The target was ATP synthase subunit delta from Hyphomicrobiales.

Target sequence: MTAGVERDLLGFEALLKESADLNRLVKSPVFSAEEQLNAISALLDKAGISGLAANFMKLAARNRRLFVLPSMIASFRAQVAERRGEQTAEVISASPLSDDHVAALKEALSASTGKTVTVAAHVDPKLLGGLVVKVGSRMIDASLRTKLNSLKFAMKEVG

Starting minibinder sequence: SPKMRALRRTLEYIRDRLRKRGYSDDQIWMVLIRLAVVHMQNPGISREEMIRQAEIIGEEVKAQ

The two are predicted to dock like this:
């Protein structure tokens, strides 16, 4: 699936949230399939939505399934949000992370999820020397409480 | 980079080991993130020491 299809479906969802008339068109049983198809086609043209996304929505209208689109797009949005949570991690640290630190976090996130992860790093000096990682609805305080200070760790060299 | 590939292999080994020992996906996720912090603080850390740290962190995570 191309990024263009994702953009167009989420753009249509935004229109649904802004327009009571569009919601009525999509959900009301008083419209014929032909009326829905003509109206949705005009809207898609005006919104600049074409290609696979537009064809899918027109097919739904032709098959009297337009009313299902809001729930389908909401489900798609939920899946995109999960995927972006797994593919984009927000990392909040007390001090700036080096490129090597970001790379190490990417590897840990990728190993745990099985996907390539992008890190969006932010600094919040109010953190007590900790590191907070957010991926979707998951959040962990990966603080320096990790037990390095309780271990006679060979800080000099690997033996 | 060679260092990051070696880190990735170590993390994958640890993930698989924790999975066999019955850790949940959320627990494994927490262990691997904390291991990344260990790696950041100890750039020369050996694979063997990473594994020892994973055992320590794993026990802490299960206790929560």
């Amino acid at each position: 699936m191309t990024a263009g299809v994702e953009r167009d479906l989420l753009g249509f969802e935004a229109l649904l949230k802004e327009s009571a008339d569009l919601n009525r068109l999509v959900k009301s049983p008083v419209f014929s399939a032909e009326e829905q198809l003509n109206a949705i086609s005009a809207l898609l043209d005006k919104a600049g939505i074409s290609g696979l996304a537009a064809n899918f929505m027109k097919l739904a209208a032709r098959n009297r399934r337009l009313f299902v689109l809001p729930s389908m797009i909401a489900s798609f949005r939920a899946q995109v949000a999960e995927r972006r949570g797994e593919q984009t991690a927000e990392v909040i640290s007390a001090s700036p992370l080096s490129d090597d630190h970001v790379a190490a976090l990417k590897e840990a996130l990728s190993a745990s999820t099985g996907k390539t992860v992008t890190v969006a790093a932010h600094v919040d000096p109010k953190l007590l020397g900790g590191l907070v990682v957010k991926v979707g609805s998951r959040m962990i305080d990966a603080s320096l409480r990790t037990k390095l200070n309780s271990l006679k760790f060979a800080m000099k060299e690997v033996g | 980079s060679p260092k990051m590939r070696a880190l990735r292999r170590t993390l994958e080994y640890i993930r698989d080991r924790l999975r066999k020992r019955g850790y949940s996906d959320d627990q494994i996720w927490m262990v691997l993130i904390r291991l990344a912090v260990v790696h950041m603080q100890n750039p020369g850390i050996s694979r063997e020491e990473m594994i020892r740290q994973a055992e320590i962190i794993g026990e802490e995570v299960k206790a929560q």

All structures and changes in binding described here were predicted by computation, and none was measured.

Introducing E12H and M40L into the binder greatly lowered its predicted affinity for the target. M40, on the binder's second helix, had rested against target H101 and L105, whereas E12, on the first, only grazed target A111. The variant could not be placed reliably on the target. Leucine may have lacked methionine's reach, but the two substitutions could not be judged separately.

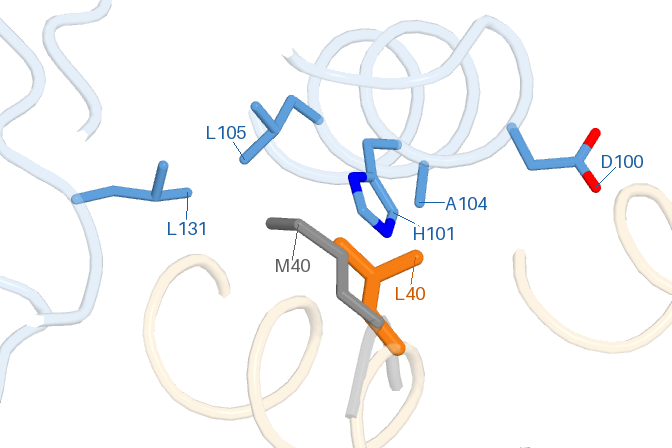
Binder substitution M40L, with the old side chain in gray, the new one in orange, and target residues including H101 and L105 in blue. Dashes in these pictures mark polar contacts in a single prediction; the text goes by what most predictions agree on, which may be fewer bonds.

The thing to know about M30V with Q41I is that the pair severely weakened the modelled interaction. Both positions lay on the second helix, where M30 had contacted target I140 and Q41 had no consistent partner. No credible complex emerged, possibly because two added β-branched residues strained the helix.

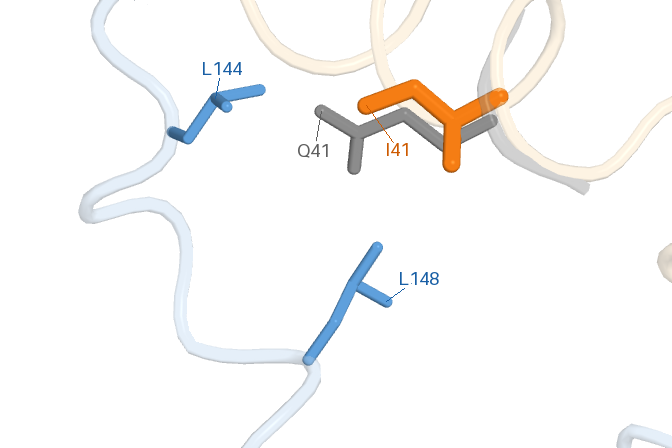
Binder Q41I near target L144 and L148, superimposed on the earlier pose.

Here M4K and R15M sharply lowered predicted binding. On the first helix, M4 had lain against target A103 and E107, and R15 had hydrogen-bonded to the backbone of target A111. A methionine side chain cannot donate that bond, which may partly explain why no dependable binding mode was found.

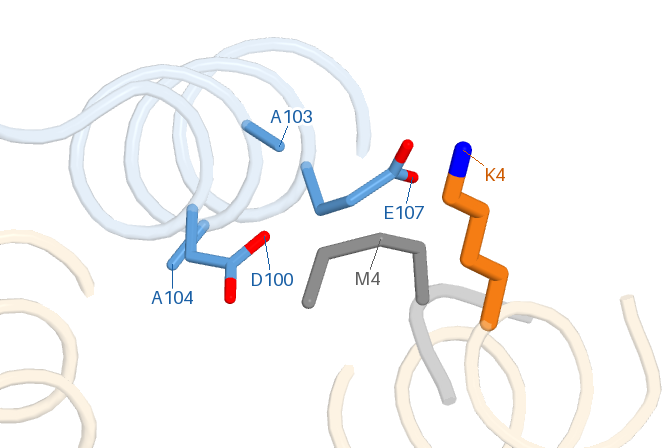
Binder M4K near target A103 and E107, superimposed on the earlier pose.

Introducing R15G and D25E reduced the computed affinity by a wide margin. Glycine removed the side chain that had bonded to target A111 and probably loosened the first helix. Binder D25 had only skimmed target R138, making its conservative substitution the less likely cause, although there was no reliable structure to check this against.

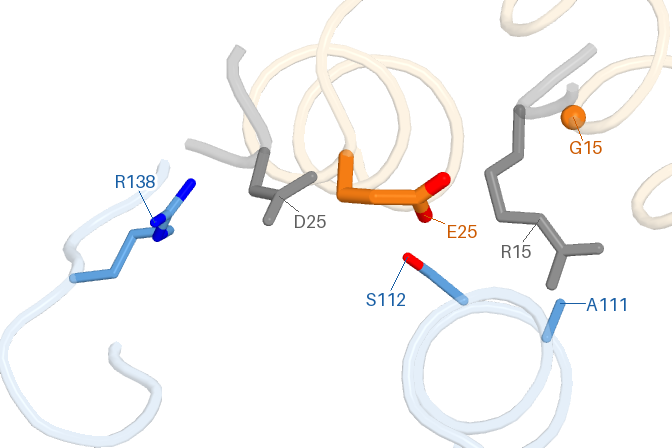
Binder R15G and D25E with target A111, S112 and R138.

The combined effect of V38M and M40Y was a much weaker predicted interaction. These second-helix positions had contacted target T146 and the target pair H101 and L105, respectively. The variant's placement was uncertain, perhaps because the larger side chains did not fit the space available.

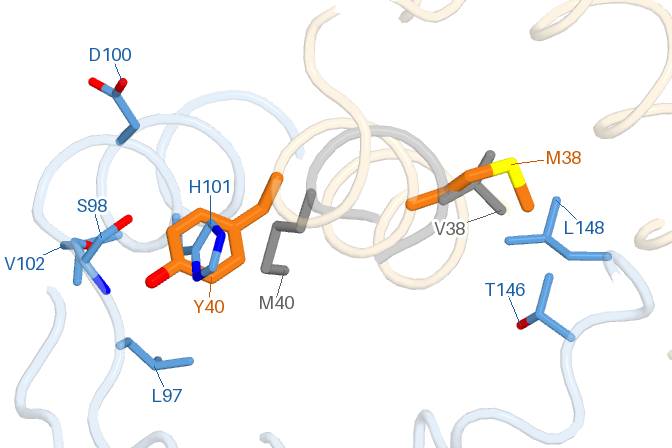
Binder V38M and M40Y near target H101, T146 and L148, superimposed on the earlier pose.

Here R8A and G44I greatly lowered modelled binding. R8, on the first helix, had formed a salt bridge with target E107 and lain along S110 and A111, while binder G44 sat in a loop with no regular target contact. Either the lost charge or a stiffer loop could have accounted for the absence of a convincing complex.

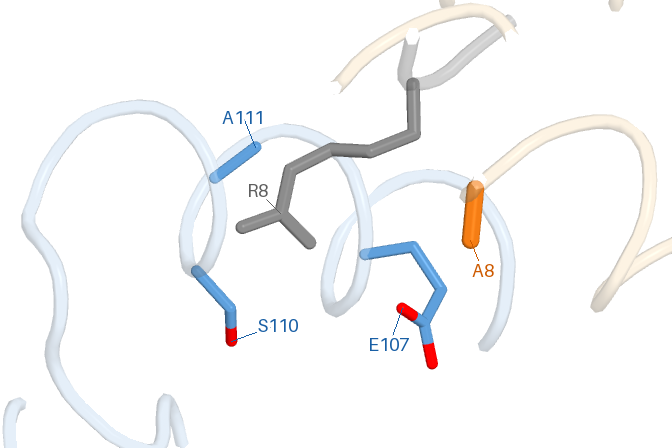
Binder R8A with target E107, S110 and A111.

Introducing M40F and Q53E cut the predicted affinity steeply. Q53, on the third helix, had only brushed target L151, so suspicion fell on the rigid ring that replaced flexible methionine beside target H101 and L105. As with leucine and tyrosine at this position, the variant had no trustworthy bound arrangement.

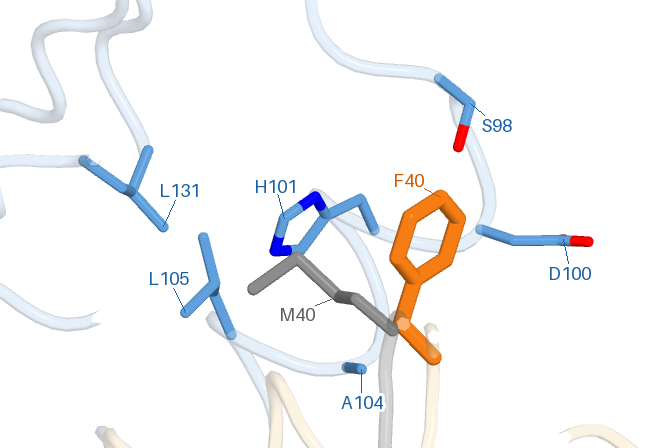
Binder M40F with target H101, A104, L105 and L131.

The main point about W29N with Q41R is that they drastically weakened the computed interaction. W29, on the second helix, had covered target L109, S112, V135, R138, M139 and I140, whereas binder Q41 had no lasting contact. Small, polar asparagine was probably a poor match for that largely hydrophobic patch, and the binder's position could no longer be established.

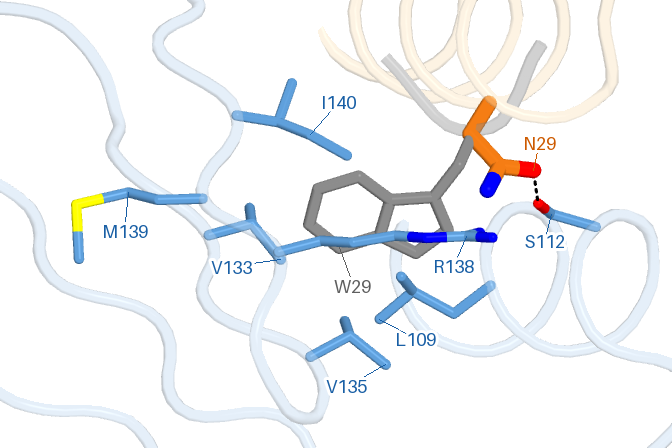
Binder W29N with target L109, S112, V135, R138 and I140.

Here R8M and E49V lowered predicted binding severely. Methionine retained much of arginine's length but could not form the salt bridge with target E107, and valine shortened a third-helix side chain that had touched target F153. With no well-defined complex, neither explanation could be confirmed, and the starting sequence remained the working design.

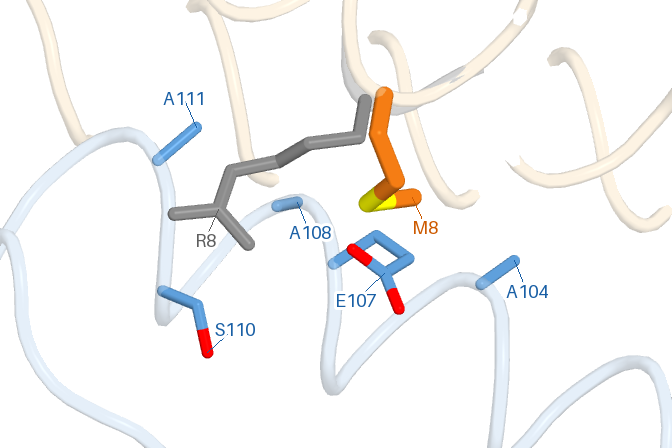
Binder R8M near target E107, S110 and A111, superimposed on the earlier pose.

Introducing M30E and I33V into the binder raised its predicted affinity. On the second helix, E30 preserved methionine's contact with target I140. The smaller V33 still met target L109 and V133 but no longer reached A108 or I140. Glutamate may have suited the neighbourhood of target R138, although no salt bridge appeared and the contacts did not explain the gain. Both substitutions entered the working design.

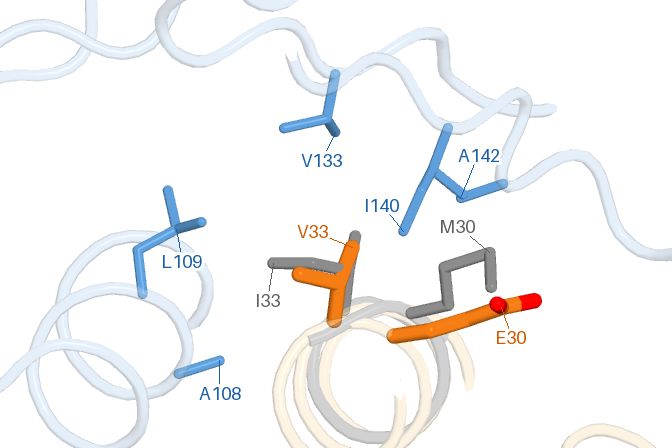
Binder M30E and I33V with target A108, L109, V133 and I140.

The thing to know about W29M with H39F is that the pair greatly strengthened the modelled interaction. M29 kept tryptophan's contacts with target L109, S112, V135 and I140 but left R138, against which binder D26 now settled. Further along the second helix, F39 packed against target A104, which histidine had hardly reached, and binder L32 also gained contact with target A108. A flexible side chain at 29 and a more hydrophobic one at 39 may have seated the helix better, though their shares were not separable. Both were carried forward.

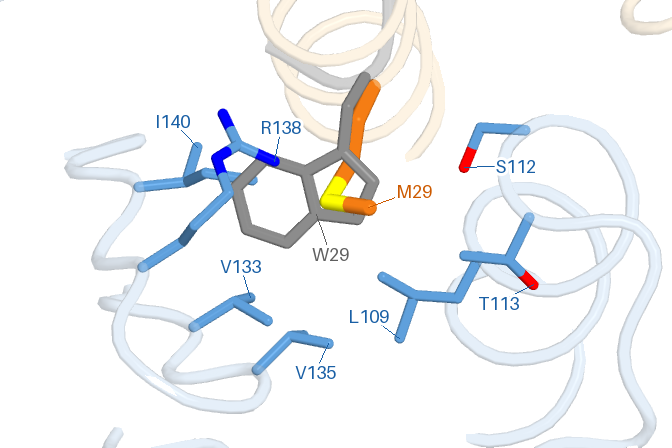
Binder W29M with target L109, S112, V135, R138 and I140.

Here R8A and E60Q lowered predicted binding relative to the new working design. A8 still touched target E107 but lost the salt bridge and the contacts with S110 and A111. Binder position 60 gave up only a marginal contact with target S150, so the missing arginine was the more plausible cause.

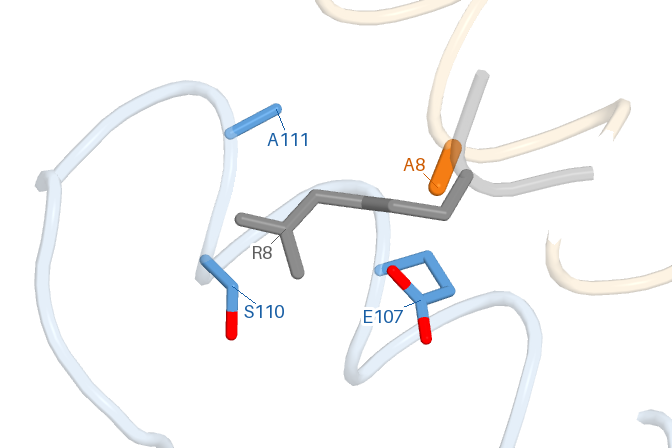
Binder R8A beside target E107, S110 and A111.

Introducing L11Q and A36L greatly lowered the expected affinity. L11, on the first helix, had packed against target E107 and A108, whereas glutamine merely grazed A104 and A108. L36, on the second, retained alanine's partners, target A104 and L105. Other contacts shifted, with binder L7 losing target A104, binder R8 losing target S110, and binder M4 moving from target A103 to D100. Polarity at 11, extra bulk at 36, or both may have displaced the first helix.

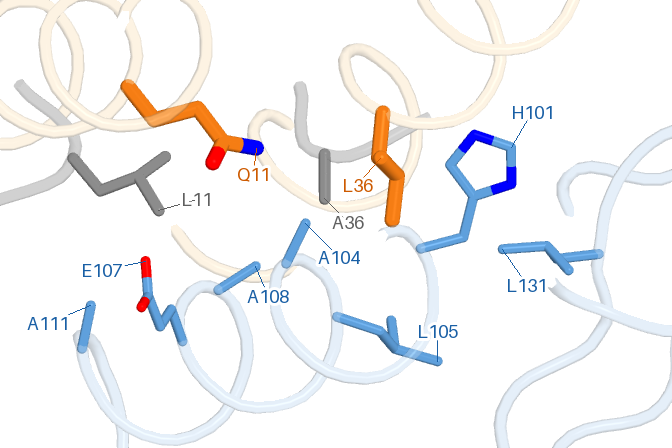
Binder L11Q and A36L with target A104, L105, E107 and A108.

The result of M4H with L11H was a far weaker predicted interaction. The histidines kept their predecessors' partners, target A103 for H4 and target E107 and A108 for H11, but binder R8 lost target S110 and A111. Together with the glutamine variant, this suggested that contact alone was insufficient at position 11 and that a nonpolar side chain was preferred, although neither substitution there was tested alone.

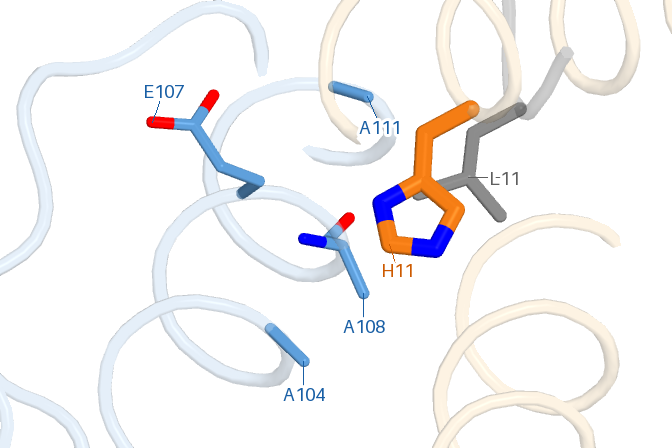
Binder L11H with target A104, E107, A108 and A111.

Here V33L and R34K kept computed binding about steady. L33 contacted target L109, V133 and I140, as valine by then did in the working design. K34 reached target A142 and L144 but lay near the like charge of target R145. Binder V37 and V38 gained contact with target L144, while binder M29 and L32 lost target L109 and A108, respectively. Gains and losses apparently cancelled, and the working design was unchanged.

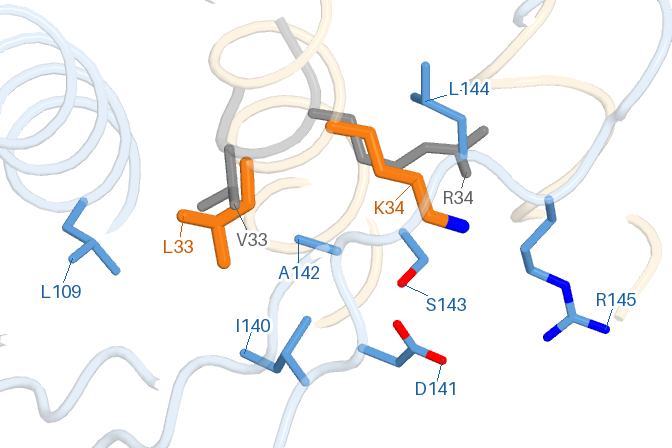
Binder V33L and R34K with target L109, I140, A142, L144 and R145.

Introducing E30D and L32F left the predicted affinity essentially where it was. The shorter D30 only skirted target R138 and I140, while F32 kept leucine's contacts with target A108, A111 and S112. Binder M4 and L11 made additional contacts, but binder V33 lost target L109, and binder A36 and M40 lost target L105. Packing seemed to have shifted between the helices without net benefit, and neither substitution was retained.

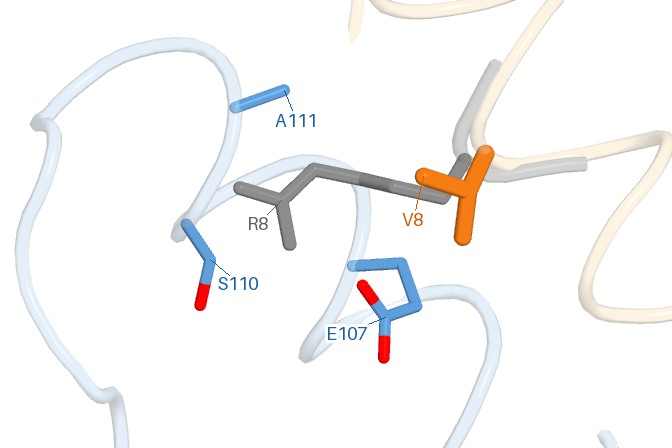
Binder R8V with target E107, S110 and A111.

The thing to know about the order here is that R8V with E60I, which weakened the modelled interaction, was tried just before E30D and L32F, on the same working design. V8 touched only target E107, without the salt bridge or the reach to S110 and A111, and I60 merely brushed target N149. A new hydrogen bond from binder R34 to the backbone of target D141 evidently did not compensate. The resemblance to the alanine variant again pointed to the loss of R8.

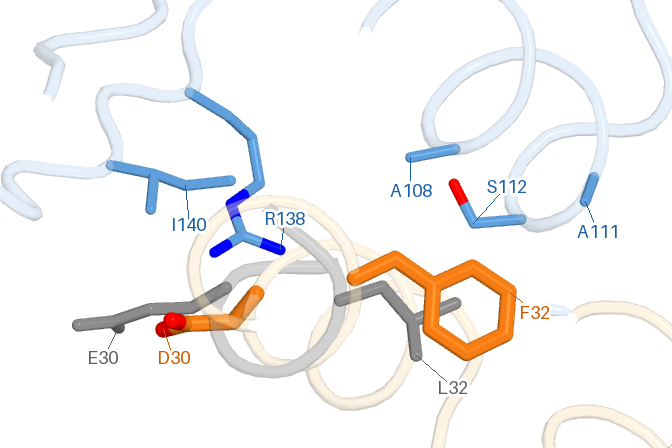
Binder E30D and L32F with target A108, A111, S112, R138 and I140.

Here R15W and L32W sharply lowered predicted binding. Tryptophan replaced both the arginine that had bonded to the backbone of target A111 and the leucine that had lain against target A108, A111 and S112. No reliable complex was obtained. Phenylalanine had been tolerated at binder position 32, so the lost hydrogen bond, or crowding by two larger rings around target A111, seemed more likely causes than aromatic character itself.

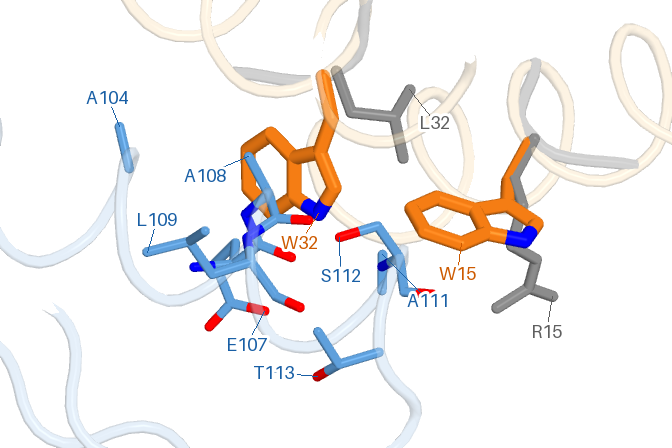
Binder R15W and L32W near target A108, A111 and S112, superimposed on the earlier pose.

Introducing M29W and M40T greatly lowered the computed affinity. The restored tryptophan added target V133 and R138 to methionine's contacts, but binder D26 and L32 no longer packed against target R138 and A108, reversing the gains that had accompanied W29M and H39F. T40 kept target H101 but lost L105. Excess bulk at 29 and insufficient reach at 40 could each have contributed.

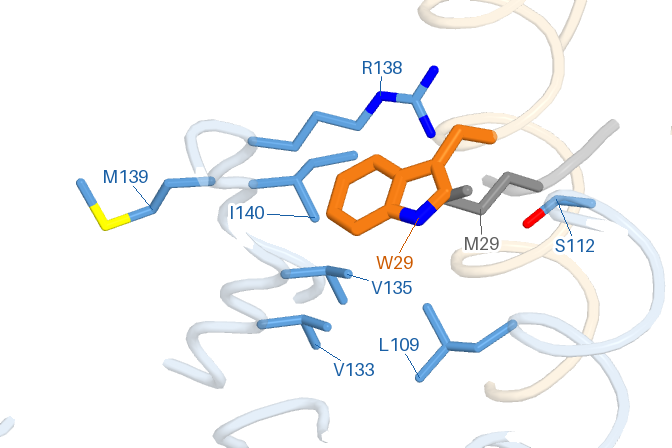
Binder M29W with target L109, S112, V133, V135, R138 and I140.

The best design overall carried W29M, M30E, I33V and H39F. It was predicted to bind far better than the starting design, and its interface was modelled with confidence.

Final sequence: SPKMRALRRTLEYIRDRLRKRGYSDDQIMEVLVRLAVVFMQNPGISREEMIRQAEIIGEEVKAQ

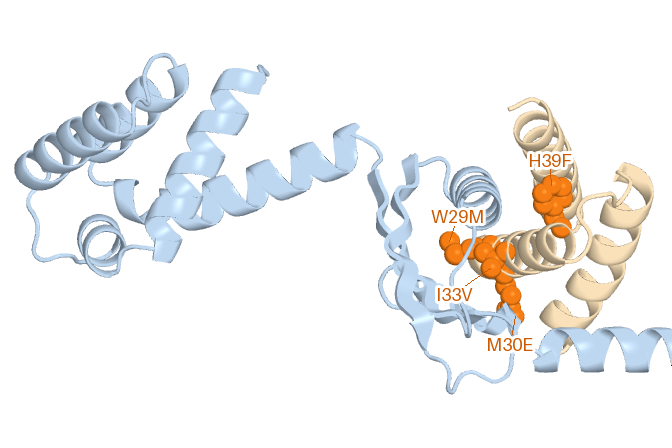
The final complex, with the target in pale blue, the binder in pale orange, and the side chains changed from the start as orange spheres.

The predictions favored a binder that laid two helices over a mostly hydrophobic surface, formed by the target's helical stretch from H101 to S112 and its strand residues L131, V133, V135 and I140. On the binder's first helix, they favored arginine at 8 to pair with target E107, leucine at 11 against target E107 and A108, and arginine at 15 to bond to the backbone of target A111. On the second, they favored flexible methionine at 29 over target L109 and V135, and at 40 against target H101 and L105, with small alanine at 36 and phenylalanine at 39 beside target A104. Binder D26 engaged target R138, and there was latitude for glutamate or aspartate at 30, leucine or phenylalanine at 32, and valine or leucine at 33.

The predictions disfavored removing either arginine, placing polar side chains at binder positions 4 or 11, using asparagine or tryptophan in place of M29, replacing M40, and adding bulk through tryptophan at 32 or leucine at 36. Because every variant carried two substitutions, these preferences remained inferences, best supported at positions 8, 11, 15 and 40, where different replacements pointed the same way.